# Tuning a minibinder against a putative tick lipocalin

The target is a putative lipocalin from Rhipicephalinae.

Target sequence: MISVALFLCVLTVVKAGPRAPTTDYAEDSHFYAEQNLSVLIAIEEPLFVKQRNYKTNTTLTCLSATKIGDLGNNQYNYTLKARSGTINISYPVTMTANKTGNHTTYNAVIYKEDPDEPEMNHKIVTMNDNHTCFVLVRAKENSTHECFIVVTASSAKQDIPRRCQQVYDFYCPGNSTVLYNENCTA

Starting binder: DDDDDDEDDAAIEEVIDFWLQLYILRRAANGEEPLSPEEVARYRRLIRRYLKRHGDVSSDDVFKLLDEAQ

Backbone model:
Amino acid sequence: MISVALFLCVLTVVKAGPRAPTTDYAEDSHFYAEQNLSVLIAIEEPLFVKQRNYKTNTTLTCLSATKIGDLGNNQYNYTLKARSGTINISYPVTMTANKTGNHTTYNAVIYKEDPDEPEMNHKIVTMNDNHTCFVLVRAKENSTHECFIVVTASSAKQDIPRRCQQVYDFYCPGNSTVLYNENCTA
Amino acid sequence: DDDDDDEDDAAIEEVIDFWLQLYILRRAANGEEPLSPEEVARYRRLIRRYLKRHGDVSSDDVFKLLDEAQ
């Protein structure tokens, strides 16, 4: 009797408590350690966008960002690169660090993805332990999470690490467009 | 002998739109006058000619081209 009652209480607590499916991971304090912008900014090698679940007005592929330098005032200069057909594009962007919700450390960057897009917050949702992949979400419309996965250039030909893929699949609805292929260069 | 020319033409137009919009934003940030429709048309032709001669194009290259054409 007591053993069965204790077992049921433990099972009930565990089943009632695990992973709320529609929580905002980007603002969940349990994941703040995975959302620290300083980890992303410290990366010097190019970062490639592997995939995203939202469409833009362009057909650009091979999207990458490479840090140029620290501008001070929580601003960082990056070179963005992209490809349209056989034409490679390169231009600078300023990314401004930001704190959203109750974050006490920087968790987001404000920047313009391309000339036709407004400046938006891009919040880190998660990263893997090796710091080779990051899931980001941009300003949502109609409660839809618009996300992308970035990976380090040195790991870009490999499959997306499990942590980033699992969180992306859970947090980021809809079909994805793959933006990286083996011919991409930074 | 391929239809790649049609795809390349679409890519060229996309890149022209990209560079022109980025240039317009830079002018606005610098307090410069908006471009007239005639200037836009001329700058599009300049960018198109430049892209046909060059494979990889940075914003610095395009902005220098357009600034010199003013």
């Amino acid at each position: 009797m007591i053993s069965v009652a204790l077992f049921l209480c433990v099972l009930t607590v565990v089943k009632a408590g695990p992973r709320a499916p529609t929580t905002d991971y980007a603002e969940d304090s349990h994941f703040y350690a995975e959302q620290n912008l300083s980890v992303l900014i410290a990366i010097e090698e190019p970062l490639f966008v592997k995939q995203r679940n939202y469409k833009t007005n362009t057909t650009l592929t091979c999207l990458s960002a490479t840090k140029i330098g620290d501008l001070g005032n929580n601003q960082y200069n990056y070179t963005l690169k992209a490809r349209s057909g056989t034409i490679n594009i390169s231009y600078p962007v300023t990314m401004t660090a930001n704190k959203t919700g109750n974050h006490t450390t920087y968790n987001a960057v404000i920047y313009k993805e391309d000339p036709d897009e407004p400046e938006m917050n891009h919040k880190i949702v998660t990263m893997n332990d090796n710091h080779t992949c990051f899931v980001l979400v941009r300003a949502k419309e109609n409660s839809t999470h618009e996300c992308f996965i970035v990976v380090t250039a040195s790991s870009a030909k490999q499959d997306i690490p499990r942590r980033c893929q699992q969180v992306y699949d859970f947090y980021c609805p809809g079909n994805s467009t793959v933006l990286y292929n083996e011919n991409c260069t930074a | 002998d391929d239809d790649d020319d049609d795809e390349d033409d679409a890519a060229i137009e996309e890149v022209i739109d990209f560079w022109l919009q980025l240039y317009i934003l830079r002018r606005a940030a610098n307090g410069e006058e908006p471009l007239s429709p005639e200037e836009v048309a001329r700058y599009r032709r300049l960018i198109r000619r430049y892209l046909k001669r060059h494979g990889d194009v940075s914003s610095d290259d395009v902005f220098k081209l357009l600034d010199e054409a003013q």

All structures and binding outcomes here are computed predictions, not experimental measurements.

## The binder's first helix and the strand at D56

Trial 1 applies D8N+E14D+L22T to the starting binder, our first baseline. D8 only grazes target T86, while L22 rests on target Y91 and P115. E14 lies against target T58 and T59 and hydrogen bonds to T59, its backbone and S84.

The combination is predicted to impair binding severely, and the model finds no reliable pose. Aspartate keeps the charge of glutamate but is one carbon shorter, so it may fall short of those partners. Lost hydrophobic contact at position 22 could also contribute.

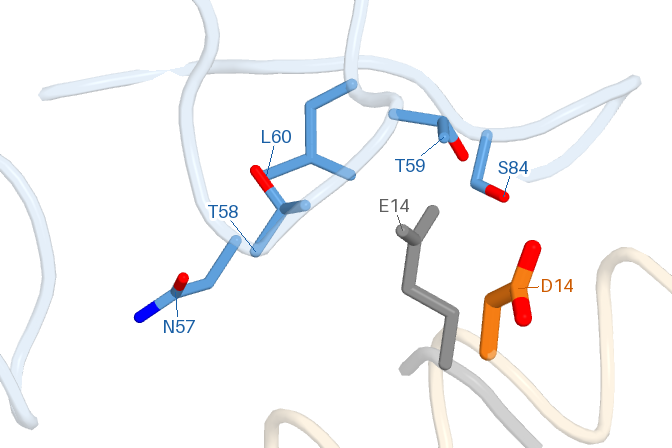
Binder mutation E14D, with the old side chain in gray, the new one in orange and target N57 to L60 and S84 in blue. Only one of the repeated predictions is pictured each time, with dashes for its possible hydrogen bonds; some don't hold up in repeat predictions, and the text doesn't count them.

Trial 2 is E14D+L22M+D56E. Alongside the hydrogen-bonding E14 and the hydrophobic L22, it changes D56, a strand residue that touches and hydrogen bonds to target N88.

By the model, this variant is far less likely to bind than the baseline, and its placement is uncertain. Sharing E14D with the previous trial makes the shorter acid a suspect, though neither trial isolates it.

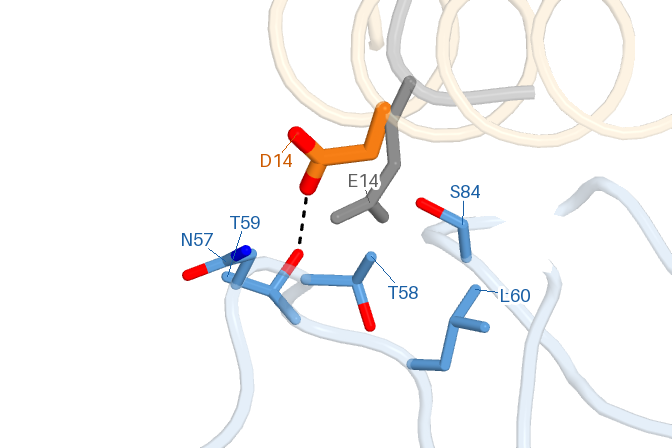
E14D beside target T58, T59 and S84.

Trial 3 makes the single mutation V15A. The valine sits in the first helix, against target strand residues I87 and I89.

The modelled interaction gets much weaker, with no dependable pose. Alanine lacks valine's branching methyl groups, which probably fill the space against these hydrophobic isoleucines.

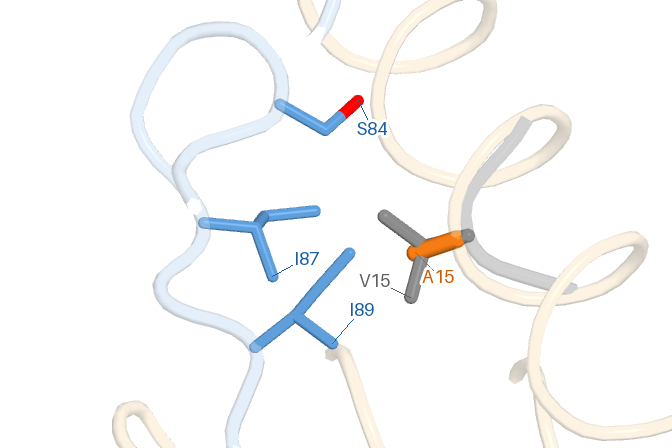
V15A with target S84, I87 and I89.

Trial 4 combines V15H+F18Y+Q21F. V15 covers the target isoleucines, F18 nestles among target L60, I89, Y91 and P115, and Q21 leans on that same proline.

Predicted binding falls sharply, and the binder cannot be placed with confidence. Histidine and the tyrosine hydroxyl may bring unwelcome polarity to a greasy patch, but their effects cannot be separated from the added bulk at position 21.

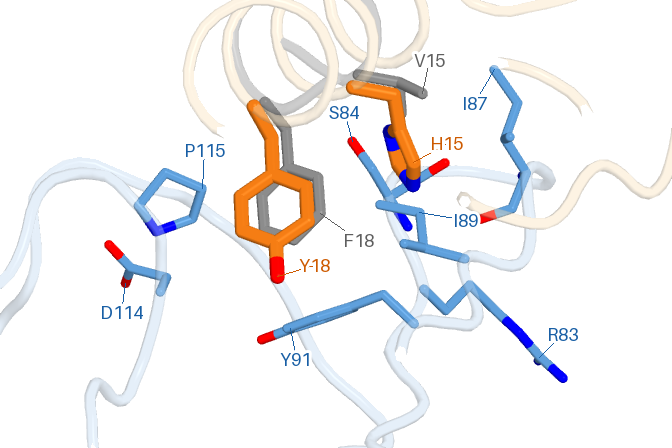
F18Y and V15H laid onto the baseline pose, near target I87, I89, Y91 and P115.

## Around target S84, I87 and P115

Trial 5 moves to the binder's second helix with L51V. The leucine makes only glancing contact with target I87.

Predicted binding is essentially unchanged, so the baseline keeps L51. V51 settles against I87, while binder F18 loses touch with target L60, and these small shifts may offset each other.

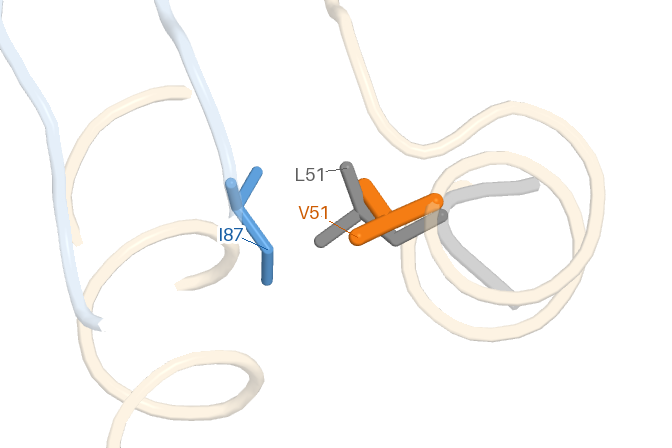
L51V next to target I87.

Trial 6 tests A11L+F18M+L25M. A11 touches target S84, F18 occupies the hydrophobic patch around target I89 and Y91, and L25 reaches target K112 and P115.

This set is predicted to impair binding. There is no trustworthy pose to explain why, although a flexible methionine could be a poor substitute for the broad ring of F18.

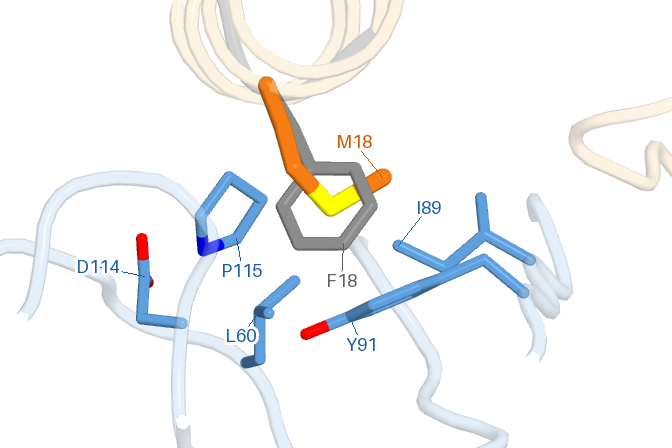
F18M among target L60, I89, Y91 and P115.

Trial 7 is D8A+A11Q+F18M, replacing the aspartate near target T86, the alanine on target S84 and the same central phenylalanine.

The model rates it much less likely to bind and gives no clear pose. F18M is again a plausible cause, but the drop is larger than in trial 6, which suggests that the accompanying mutations matter too.

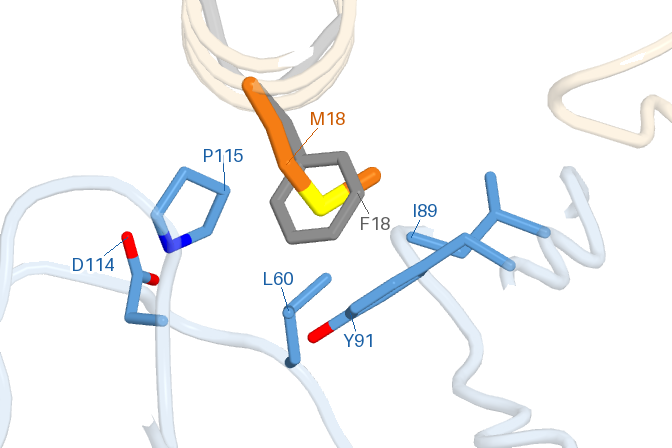
F18M with target L60, I89, Y91, D114 and P115.

Trial 8 changes only L25Y, where the leucine lies against target K112 and P115.

The modelled interaction gets weaker. Y25 keeps the contact with K112 but gives up P115, so the long, flat ring may fit beside the proline less well than leucine does.

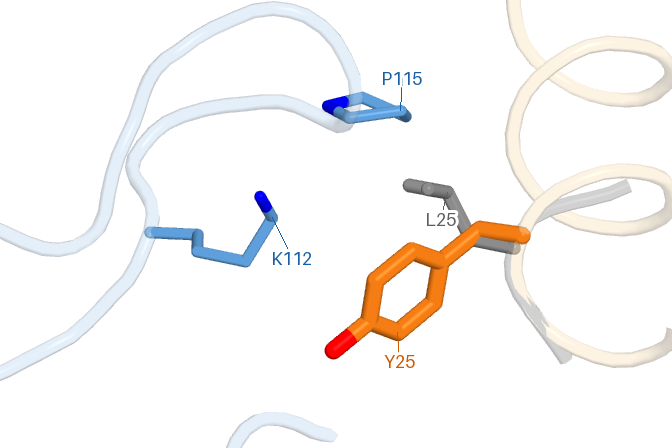
L25Y beside target K112 and P115.

## The polar patch at target T59 and S84

Trial 9 brings together D8S+E14Y+L25M. D8 skims target T86, E14 hydrogen bonds to target T59 and S84, and L25 contacts target K112 and P115.

Binding is predicted to suffer badly, and no convincing pose emerges. A rigid tyrosine probably cannot reproduce the glutamate's hydrogen-bond geometry, though the other mutations may share the blame.

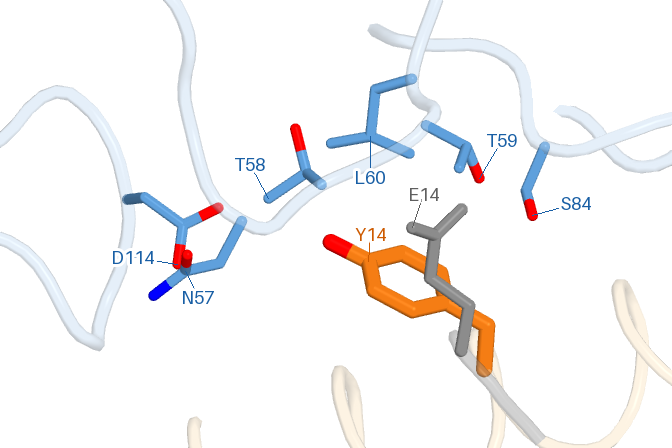
E14Y near target T58, T59, S84 and D114.

Trial 10 is A11D+I12M+E14Q. In the baseline, still the starting design, A11 touches target S84, I12 lies on target I87, and E14 bridges target T59 and S84.

The combination is predicted to improve binding, and all three mutations enter the baseline. D11 adds a hydrogen bond to S84, M12 stays on I87, and Q14 preserves the glutamate's hydrogen bonds. The gain comes even though binder V57 loses its backbone hydrogen bonds to target N88 and S90. Glutamine offers glutamate's reach without the charge, which may suit having a new acid one helical turn away, but this trial cannot assign credit.

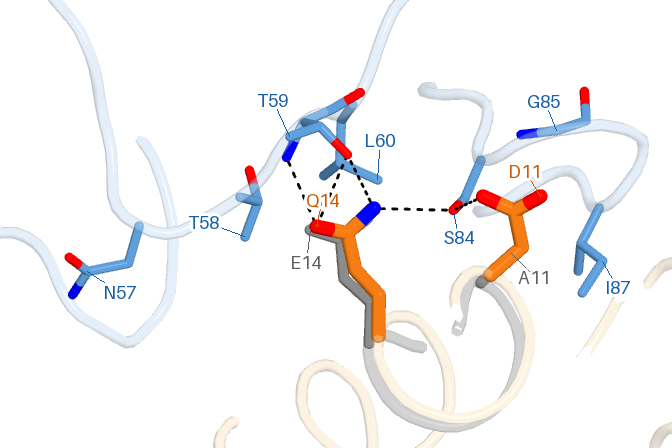
E14Q and A11D with target T58, T59, S84 and G85.

Trial 11 makes the reversion D11A, removing the carboxylate that hydrogen bonds to target S84.

Against the new baseline, the modelled interaction is far weaker and the pose becomes uncertain. This supports a role for aspartate as an acceptor for the serine hydroxyl. The starting design did have a defined pose with A11, so the need for D11 may depend on having M12 and Q14.

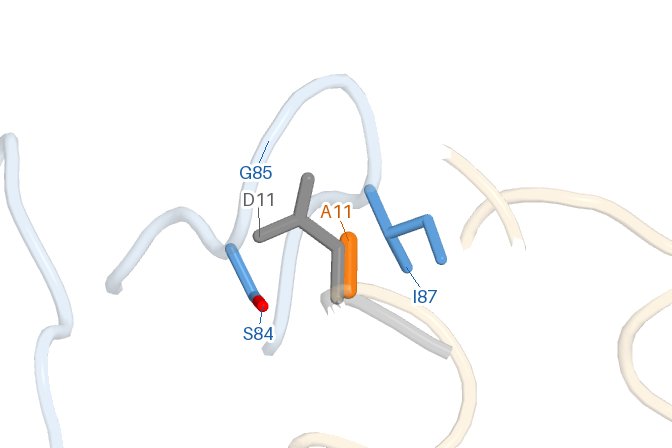
D11A beside target S84, G85 and I87.

Trial 12 tries Q14L. The glutamine touches target T58 and hydrogen bonds to target S84 and T59, including the latter's backbone.

The variant is much less likely to bind, by the model, which cannot settle on a placement. Leucine's side chain cannot form hydrogen bonds, so it presumably leaves these polar groups without a partner.

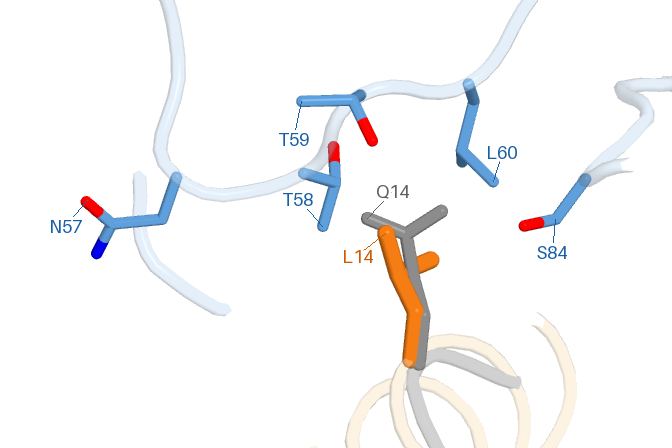
Q14L with target T58, T59, L60 and S84.

## The target strand around N88 and its flanking contacts

Trial 13 introduces G55P in the loop just before the binder's short strand. The glycine has no consistent contact with the target.

The modelled interaction gets stronger, and P55 joins the baseline. Its backbone hydrogen bonds to that of target N88, binder V57 regains its backbone pairing with target N88 and S90, and binder Q14 rests against target T59. Proline has no backbone NH, so its carbonyl must be the acceptor. Its ring probably restrains the loop in a shape suited to strand pairing.

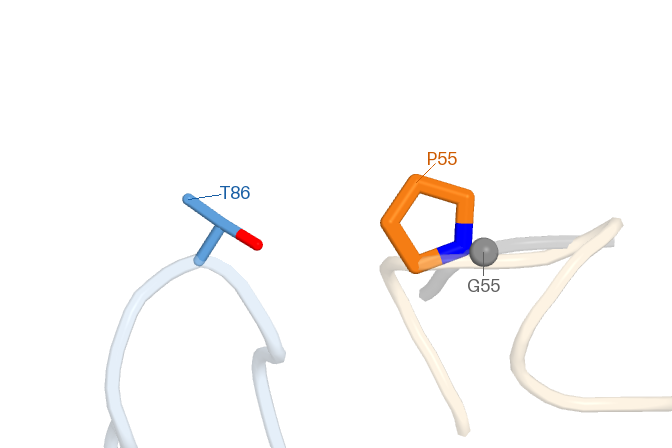
G55P near target T86.

Trial 14 revisits V15A on this baseline, trimming the valine that sits against target I87 and I89.

Once more the mutation is predicted to impair binding heavily, leaving no credible pose. The same result in two backgrounds suggests that the added hydrogen bonds cannot replace hydrophobic packing here.

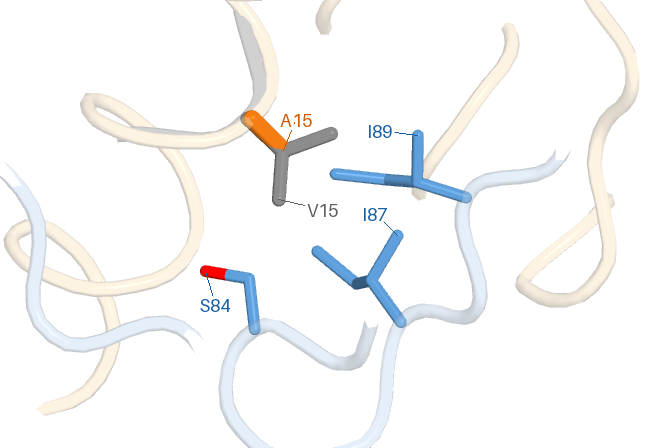
V15A facing target S84, I87 and I89.

Trial 15 repeats Q14L with P55 present. Here Q14 contacts target T58, T59 and L60 and hydrogen bonds to target T59 and S84.

Predicted binding drops steeply. This time there is a pose to inspect, in which L14 touches only L60 and the glutamine's hydrogen bonds are gone. That strengthens the inference that this position needs a polar tip.

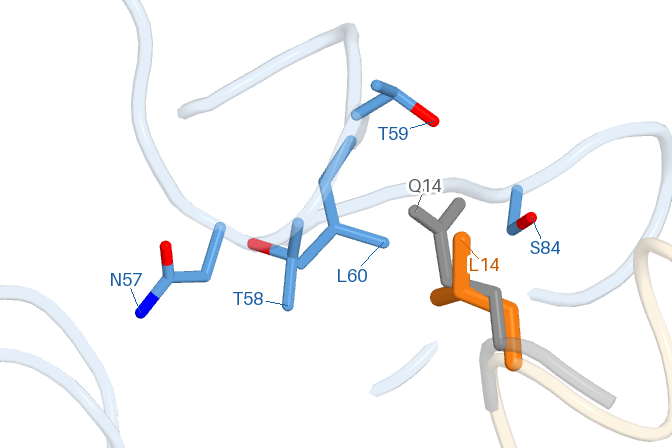
Q14L alongside target N57 to L60 and S84.

Trial 16 is P55Y, replacing the proline whose backbone bonds to target N88.

The model finds the variant about as likely to bind, and the baseline retains P55. The binder adopts a different pose, however, with Y55 touching and hydrogen bonding to target R19. The tie may therefore reflect an alternative arrangement, and it does not show that tyrosine can do proline's job.

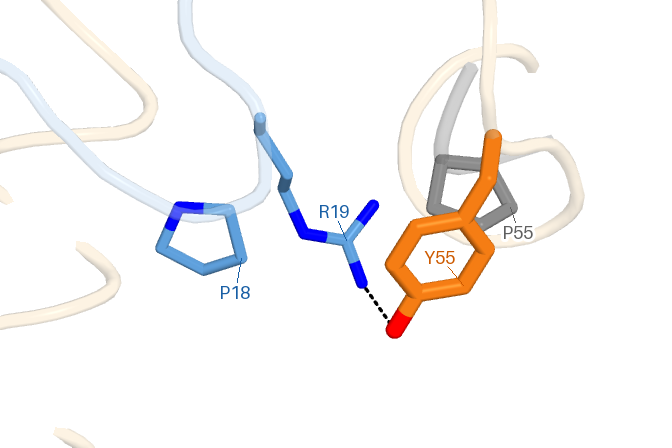
P55Y with target P18 and R19, the old binder laid onto the new pose.

Trial 17 makes W19M in the first helix, where the tryptophan lies across target I89 and Y91.

This is predicted to improve binding greatly, and M19 is carried forward. The methionine touches only I89, but binder V57 now reaches I89 too and binder F18 gains target D114. Binder Q14 packs less closely on target T59 while keeping its hydrogen bonds. A slimmer, flexible side chain may let the helix and strand seat better, although these modest contact changes do not fully explain so large a gain.

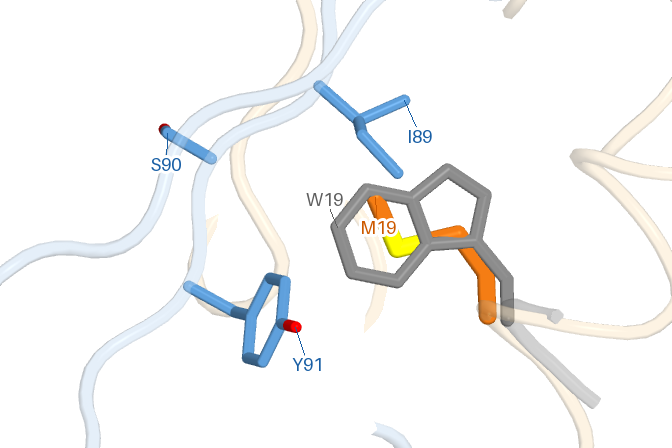
W19M beside target I89, S90 and Y91.

Trial 18 combines D11T+Q21F+L51F. In this baseline D11 hydrogen bonds to target S84 and the backbone of target G85, Q21 rests on target P115, and L51 just brushes target I87.

The modelled interaction becomes far weaker, with no well-defined pose, and none of the mutations is kept. Losing the carboxylate would fit the result for D11A, but either new phenylalanine could also crowd its surroundings.

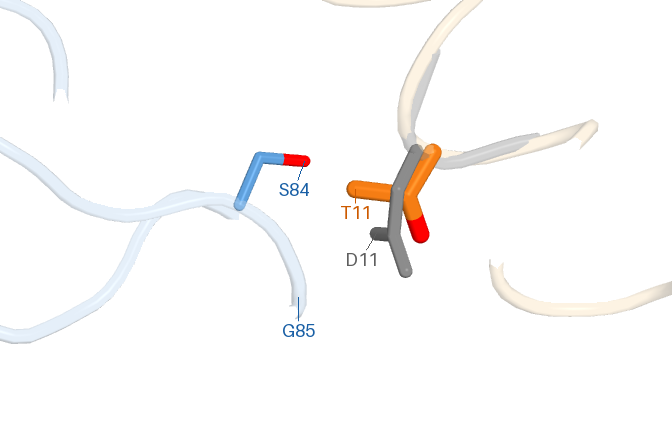
D11T laid onto the baseline pose, with target S84 and G85.

## The interface as a whole

The best design is that of trial 17, carrying A11D+I12M+E14Q+W19M+G55P. By the model it is far more likely to bind than the starting design, and its interface is predicted with confidence.

Final binder: DDDDDDEDDADMEQVIDFMLQLYILRRAANGEEPLSPEEVARYRRLIRRYLKRHPDVSSDDVFKLLDEAQ

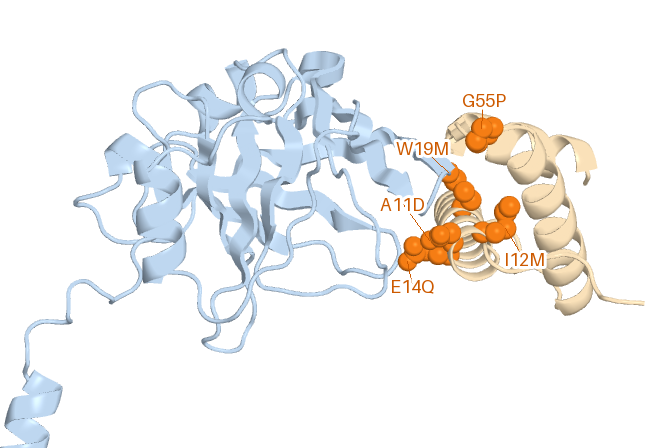
The whole final complex, with the target in pale blue, the binder in pale orange and side chains that differ from the start as orange spheres.

At the target's polar patch, the predictions favor aspartate at binder position 11, bonding to target S84 and G85, and a side chain with glutamine's reach and polar tip at 14, bridging target T59 and S84. They disfavor alanine at 11 in this setting and leucine at 14. Aspartate and tyrosine at 14 also fare poorly, though only tested in combinations.

Over target I87, I89, Y91 and P115, the predictions favor closely fitted hydrophobic side chains on the binder: valine over alanine at 15, methionine over tryptophan at 19, and leucine over tyrosine at 25. Both too little bulk and too much are best avoided. Binder M12, F18 and L22 complete this face, though none is tested alone.

Along target N88 and S90, the favored design pairs backbone to backbone through binder P55, V57 and S59, and the predictions prefer proline to flexible glycine at the entrance to that strand.